# Reading the interface between a minibinder and a DUF2442 protein

The target is a bacterial protein containing a DUF2442 domain. Its binding site combines beta strands, loops and short helical stretches, with glycine-rich patches lying among charged side chains. An 87-residue minibinder rests two helices against this surface.

Target sequence: MTSLAHSETADARVKSVSIDHERLVVELRDGRAIAAPIVWYPRLSKATPEQRANWEISGAGYGIHWPDVDEDLSTEGLLRGAPAPGWNR

Starting binder: RTYRLLPLEIRPGPDTDRSRRIVEFLRDQAVILRREFDEIVRRGAEIGDPEATDRLLEELADRFREGLAPHAERAGVSFRLEIEVTN

The two are predicted to dock like this:
């Protein structure tokens, strides 16, 4: 069993986003899901549930924008494990 | 035919939190763009179809330019995406 066919079908574009009181979860089109602590993203951590829910796919499909809190995340940054700049302030 | 994705040129905007966040976002997008670019070129070489390769690369570039432009505009940042073709 080789990775030929499966690795060629990787697709890190955003399929869906969910946020609860502890975690941001981003589902990718290829079926992977990335979970990160919401405290890594202070603009989202301080947001209301309605503001958190108001997201849109951006960046050619590889980004998420939250207009109400002016936050932008990329699936590359999420996969790399990058918190928001200054998250520990 | 040889295809080269030039490094994404980013001119930073004002020294603000938003500008810095968007520059990092654009740098992440450049990684993804590189991966997509390499895959299109690789498949085009395997199939031997340079006309399809040209079309797919043009579509890739247009999609990223259009997708990234609103981010850059909000932050006062500019970028340039270029694919070099040499024979």
């Amino acid at each position: 069993m080789t990775s030929l066919a499966h690795s060629e079908t990787a697709d890190a574009r955003v399929k869906s986003v969910s946020i609860d009181h502890e975690r941001l979860v981003v589902e990718l089109r290829d079926g992977r899901a990335i979970a990160a602590p919401i405290v890594w993203y202070p603009r989202l951590s301080k947001a209301t549930p309605e503001q958190r829910a108001n997201w849109e796919i951006s960046g050619a499909g590889y980004g998420i924008h939250w207009p109400d809190v002016d936050e932008d995340l990329s699936t590359e940054g999420l996969l790399r494990g990058a918190p928001a700049p200054g998250w520990n302030r | 035919r040889t295809y080269r994705l030039l490094p994404l040129e980013i001119r930073p905007g004002p020294d603000t939190d938003r500008s810095r966040r968007i520059v990092e976002f654009l740098r992440d997008q450049a990684v993804i763009l590189r991966r997509e670019f390499d895959e299109i070129v690789r498949r085009g070489a395997e199939i031997g179809d340079p006309e399809a390769t040209d079309r797919l690369l043009e579509e890739l570039a247009d999609r990223f330019r259009e997708g990234l432009a609103p981010h850059a505009e909000r932050a006062g940042v500019s970028f340039r995406l270029e694919i070099e073709v040499t024979n």

Every structure and outcome here comes from a computer model, and none has been tested in the lab. Each step makes one replacement in the reference, the best design up to that point, and is judged against it.

## The strand from Asp70 to Ser74

The first step is F25M. Phe25, on the binder's first helix, lies across the target's Gly59, Gly63, Asp72, Leu73 and Ser74. The variant is predicted to bind much more weakly. Met25 only grazes Ser58, and the binder's His71 loses its hydrogen bond to that serine. A thin, flexible chain probably cannot cover this patch as a flat ring does.

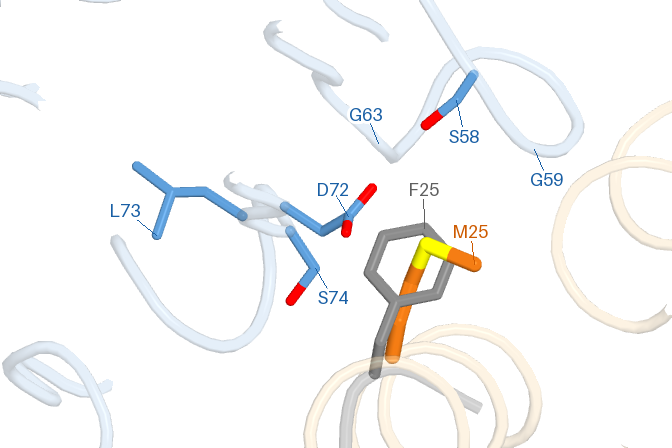
F25M near target Ser58, Gly59, Gly63 and Asp72 to Ser74, with the old side chain in gray, the new one in orange and target residues in blue. Here and below, any dashes link polar atoms that lie close in one sampled model; only those that persist from model to model count as bonds in the text.

R74E reverses a charge on the second helix, where Arg74 forms a salt bridge with the target's Asp72 and both touches and hydrogen-bonds to its His65. Predicted binding is weaker. Glu74 finds no lasting partner, likely because it puts negative charge beside an already acidic strand.

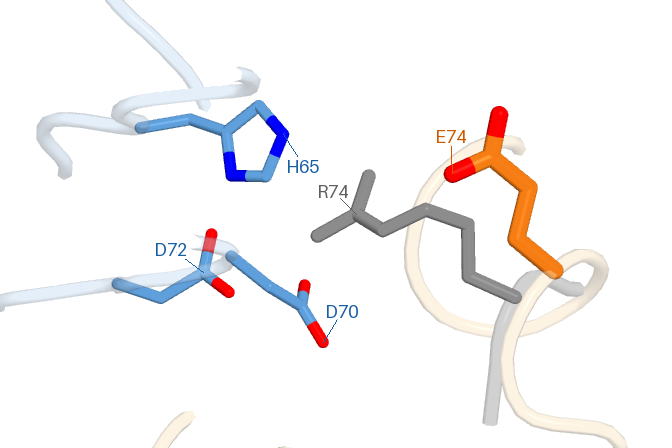
R74E with target His65, Asp70 and Asp72.

Near the start of the first helix, R18L replaces an arginine that pairs with the target's Asp70. This design is also predicted to bind more weakly. Leu18 hardly reaches the aspartate and cannot complement its charge. The binder's Arg74 picks up a salt bridge to Asp70 but leaves His65, apparently a poor trade.

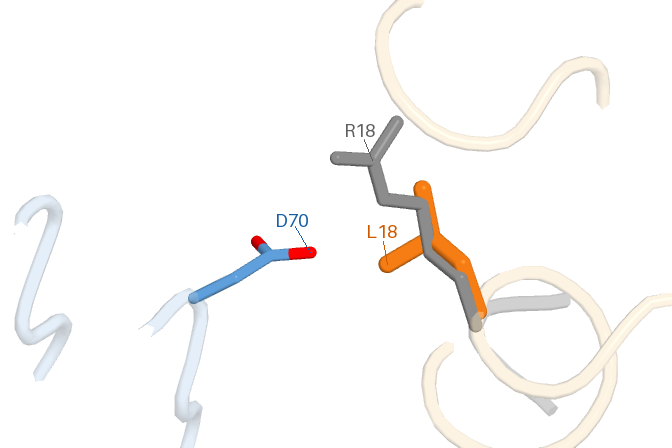
R18L with target Asp70.

F25P puts proline in place of the ring spanning the target's Gly59, Gly63 and Asp72 to Ser74. The model predicts far weaker binding. Pro25 touches Asp72 and Pro85, while the binder's Asp17 and Arg21 lose salt bridges to the target's Arg43 and Glu71, respectively. Proline covers less surface and lacks a backbone NH, so it may also distort the helix.

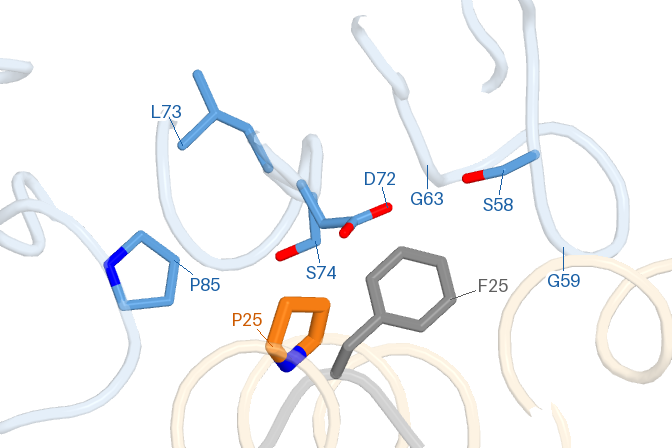
F25P with target Ser58, Gly59, Gly63, Asp72 to Ser74 and Pro85.

## Glu76 and the loop around Ala60

V31Y enlarges a first-helix residue that rests against the target's Glu76. Predicted binding is essentially unchanged. Tyr31 meets the same glutamate and nothing new, suggesting that there is room here but little for extra bulk to gain.

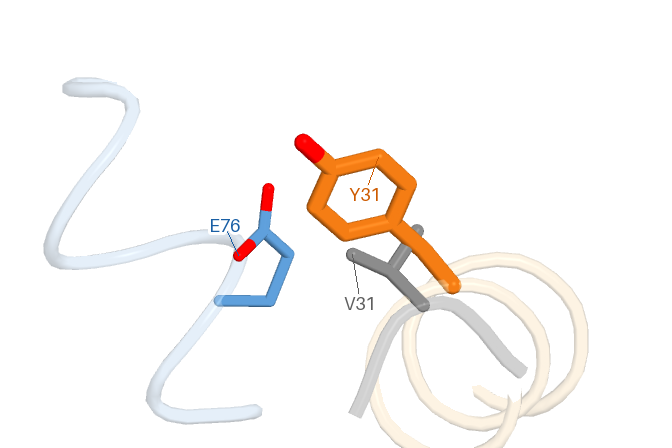
V31Y with target Glu76.

On the second helix, F64I replaces a ring that sits against the target's Ala60 and Tyr62. The variant is predicted to bind more weakly. Ile64 only brushes Ala60 and misses Tyr62, and the binder's Phe25 loses contact with Gly59. The shorter, branched side chain seems unable to fill the space along the loop.

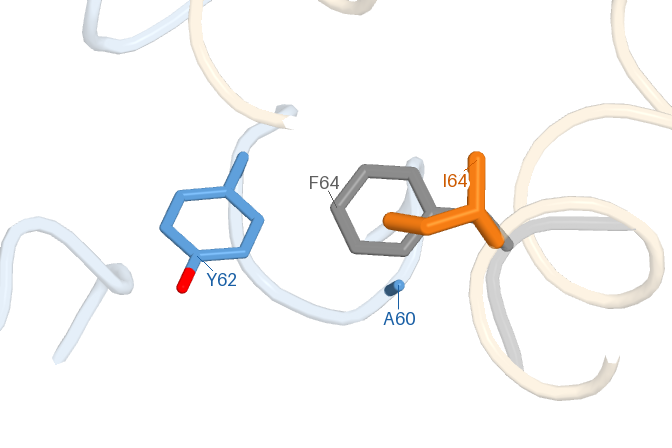
F64I with target Ala60 and Tyr62.

One turn along, G67I adds a side chain where the binder's Gly67 makes glancing contact with the target's Gly59 and Ala60. Much weaker binding is predicted. The model cannot settle on a reliable arrangement of the complex, so no new contacts can be described. Plausibly, glycine lets the helix approach the loop closely and isoleucine gets in the way.

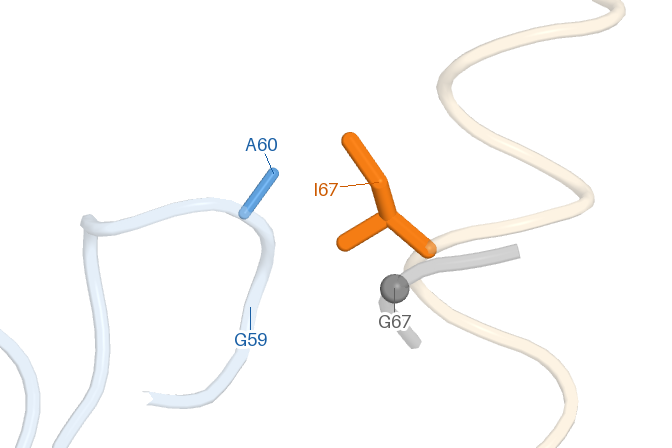
G67I with target Gly59 and Ala60.

H71Y changes a second-helix histidine that hydrogen-bonds to the target's Ser58, Asp72 and Gly59 backbone. This variant too is predicted to bind far more weakly. Tyr71 still bonds to Ser58 and leans on Asp72, but the hydrogen bonds to Asp72 and Gly59 disappear. Histidine's compact ring, with a nitrogen on either side, probably bridges these partners in a way tyrosine cannot.

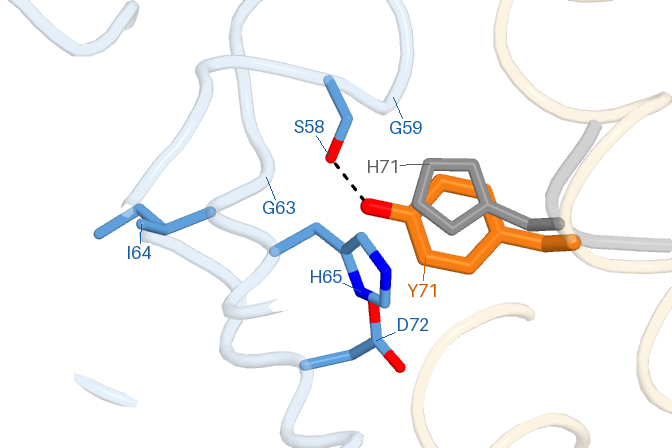
H71Y with target Ser58, Gly59, Gly63, Ile64, His65 and Asp72.

## The margins of the interface

R43Y alters the binder's own Arg43, a first-helix residue with no stable contact to the target. The variant is predicted to bind about as tightly as the reference. Tyr43 finds no steady partner either, as fits a position outside the interface.

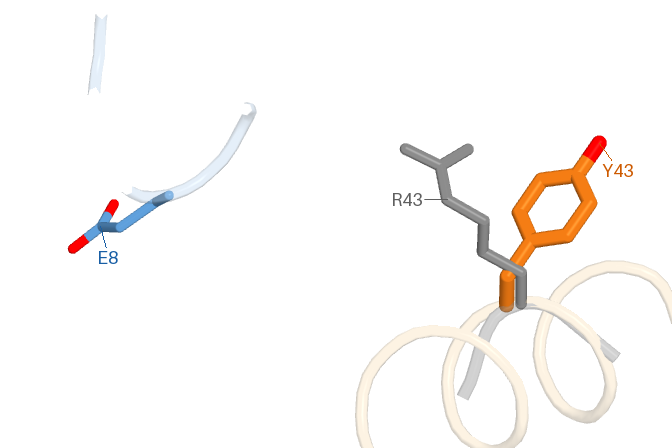
R43Y with target Glu8.

A72G removes the methyl group from the binder's Ala72, which follows His71 and likewise has no lasting target contact. The design is predicted to bind more tightly and becomes the reference. Gly72 stays clear of the target, but the binder's Leu68 now touches Gly59. The helix may settle differently, although the same contact appeared with R74E and cannot by itself explain the gain.

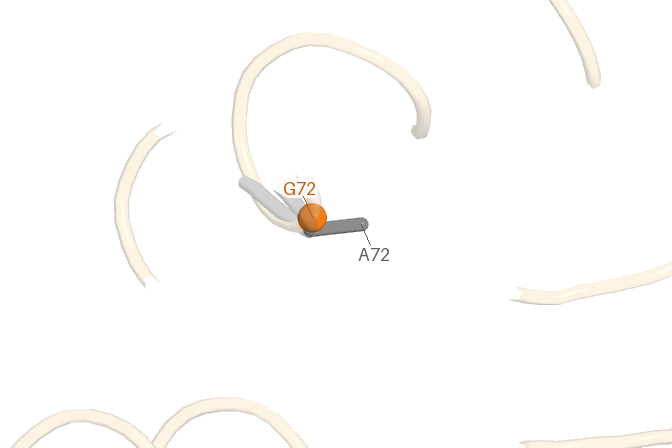
A72G, with no target residue close enough to be drawn.

With Gly72 in place, R63E reverses the charge of a second-helix residue lying against the target's Ala60. Tighter binding is predicted, and the reference now carries A72G+R63E. Glu63 itself only skims Ala60. Elsewhere, the binder's Glu24 gains a hydrogen bond to the Gly86 backbone and His71 presses against Asp72. The benefit may come from a small shift in how the binder sits, since the glutamate has no charged partner.

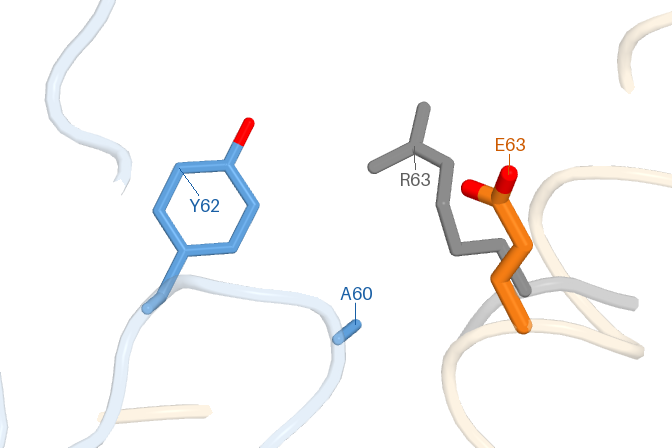
R63E with target Ala60 and Tyr62.

## Along the binder's first helix

D28R replaces an aspartate that hydrogen-bonds to the target's Ser74, touches Ser74 and Glu76, and forms a salt bridge with Arg80. The variant is predicted to bind more weakly. Arg28 pairs with Glu76, but it loses the bond to Ser74 and brings positive charge close to Arg80. The binder's Arg35 also loses its own bridge to Glu76, so the new pairing seems merely to displace an existing one.

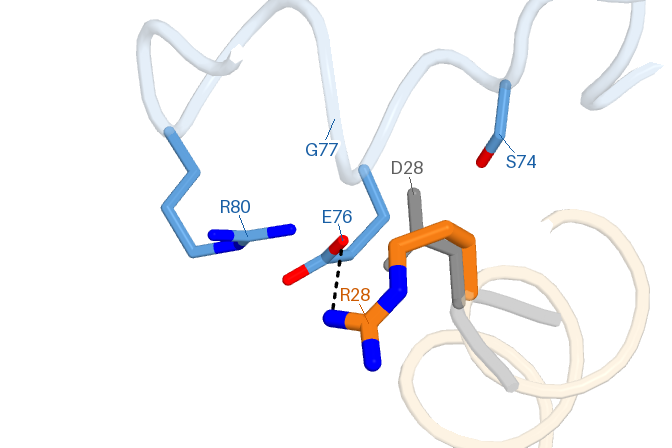
D28R with target Ser74, Glu76, Gly77 and Arg80.

F25L tries leucine at the position whose ring, in this reference, covers the target's Gly63, Asp72, Leu73 and Ser74. Predicted binding weakens. Leu25 holds on to Asp72 through Ser74 but misses Gly63, and the binder's Gln29 loses its bond to the Tyr62 backbone. Methionine and proline also missed Gly63, suggesting that the ring's breadth matters as well as its hydrophobicity.

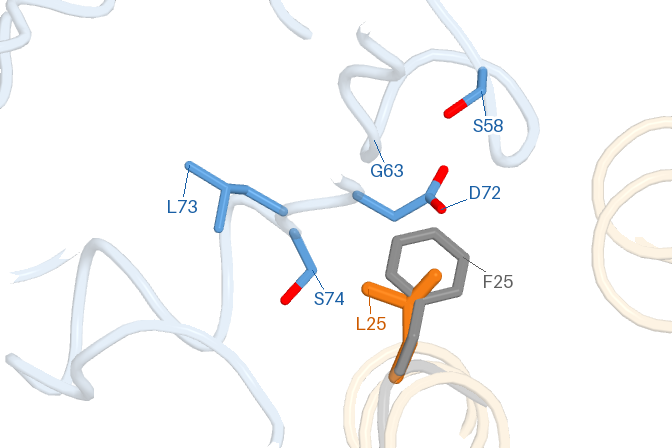
F25L with target Ser58, Gly63, Asp72, Leu73 and Ser74.

In I22H, the residue replaced is an isoleucine nestled against the target's Asp72. This design is predicted to bind more weakly. His22 makes only faint contact with Asp70 and Asp72, and the binder's His71 loses its hydrogen bonds to Ser58 and Asp72. Isoleucine may help hold the aspartate where His71 can reach it.

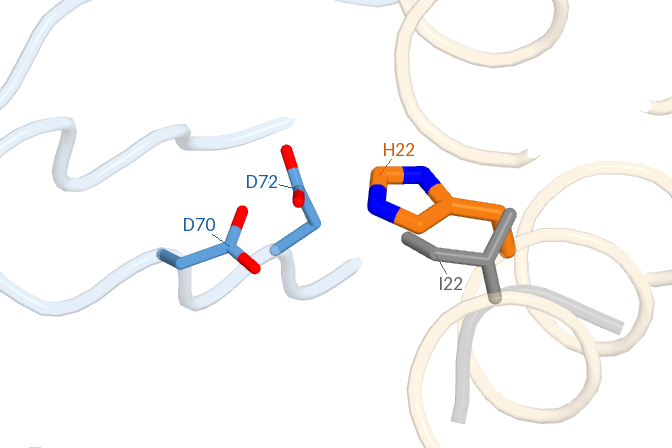
I22H with target Asp70 and Asp72.

## Tyr62 and His65

E36L replaces a first-helix glutamate that touches and hydrogen-bonds to the target's Tyr62. Predicted binding stays about level, and the reference keeps Glu36. Leu36 rests on Tyr62 and His6, and other binder residues reach Met1 and Ala5 at the target's N-terminus. This added packing may offset the lost hydrogen bonds, here and between the binder's Glu24 and Gly86.

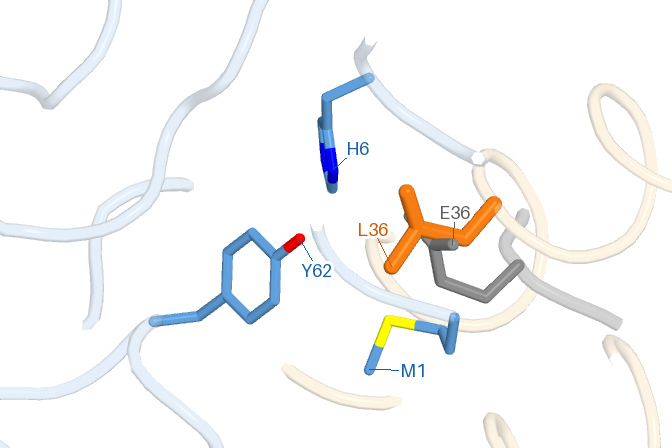
E36L with target Met1, His6 and Tyr62.

F64Y adds a hydroxyl to the binder ring that lies against the target's Ala60 and Tyr62. The variant is predicted to bind much more weakly. Tyr64 touches both residues as before, and although the binder's Glu24 loses its bond to Gly86, the contacts do not explain so large a drop. Together with F64I, this hints at a snug, nonpolar space where a hydroxyl is crowded or left without a partner.

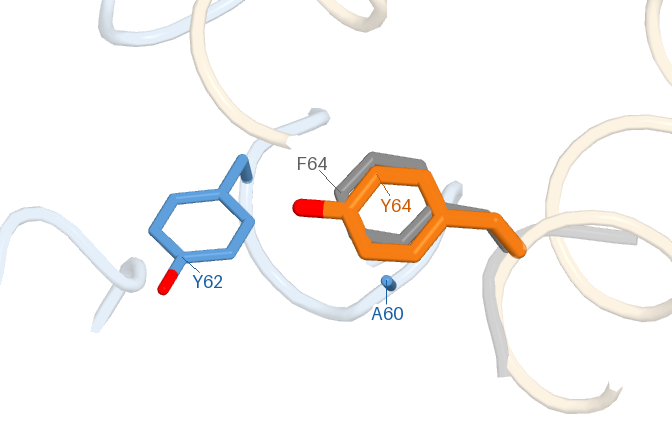
F64Y with target Ala60 and Tyr62.

R74Y puts an aromatic ring in place of the binder arginine that engages the target's His65 and Asp72. Weaker binding is predicted. Tyr74 still lies against His65 but makes neither the hydrogen bond nor the salt bridge. Glutamate lost these too, so arginine's charge and hydrogen bonding probably count for more than contact alone.

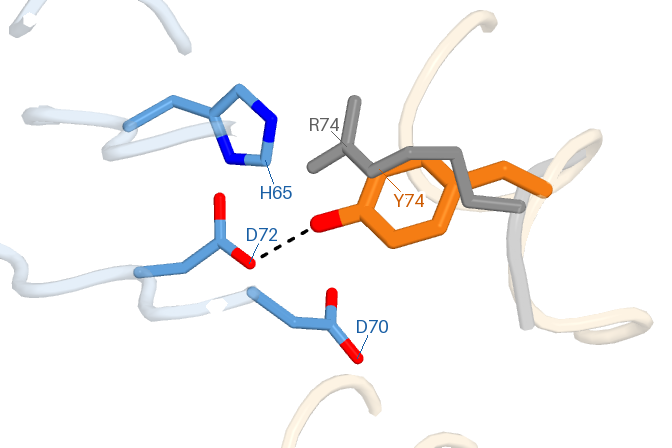
R74Y with target His65, Asp70 and Asp72.

## What the target asks of a binder

The best design overall carries A72G+R63E. It is predicted to bind more tightly than the starting binder, and the model is confident in its interface.

Final binder: RTYRLLPLEIRPGPDTDRSRRIVEFLRDQAVILRREFDEIVRRGAEIGDPEATDRLLEELADEFREGLAPHGERAGVSFRLEIEVTN

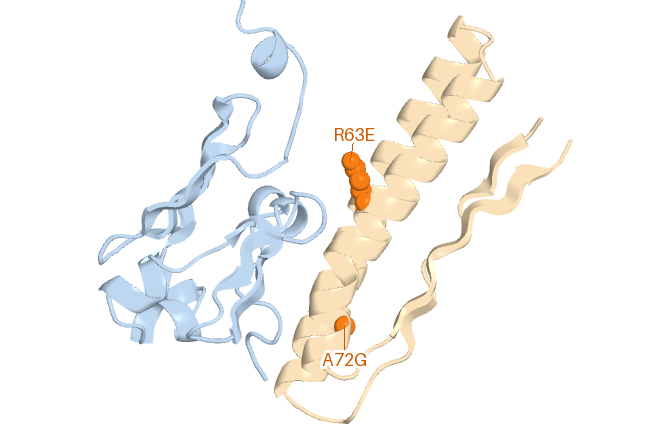
The whole final complex, with the target in pale blue, the binder in pale orange and the side chains that differ from the start as orange spheres.

The predictions favor a closely fitted center. On the binder, that means phenylalanine at 25 over the target's Gly63 and Asp72 to Ser74, and phenylalanine at 64 against Ala60 and Tyr62. It also means glycine at 67 beside that loop, and histidine at 71 bridging Ser58 and Asp72, with isoleucine at 22 packed against the same aspartate.

Around this center, they favor complementary charges: binder arginines at 18 and 74 for the target's Asp70 and Asp72, and aspartate at 28 for Ser74 and Arg80. The modelled interface also pairs the binder's Asp17 with Arg43 and its Arg35 with Glu76, though neither was replaced. Binder positions 31, 36 and 43 tolerate the replacements tried, while Glu63 and Gly72 appear to help indirectly.

The changes to avoid, according to these predictions, are giving up either phenylalanine, even for tyrosine at 64, adding bulk at 67 or 71, putting histidine at 22, and removing or reversing the charges at 18, 28 and 74.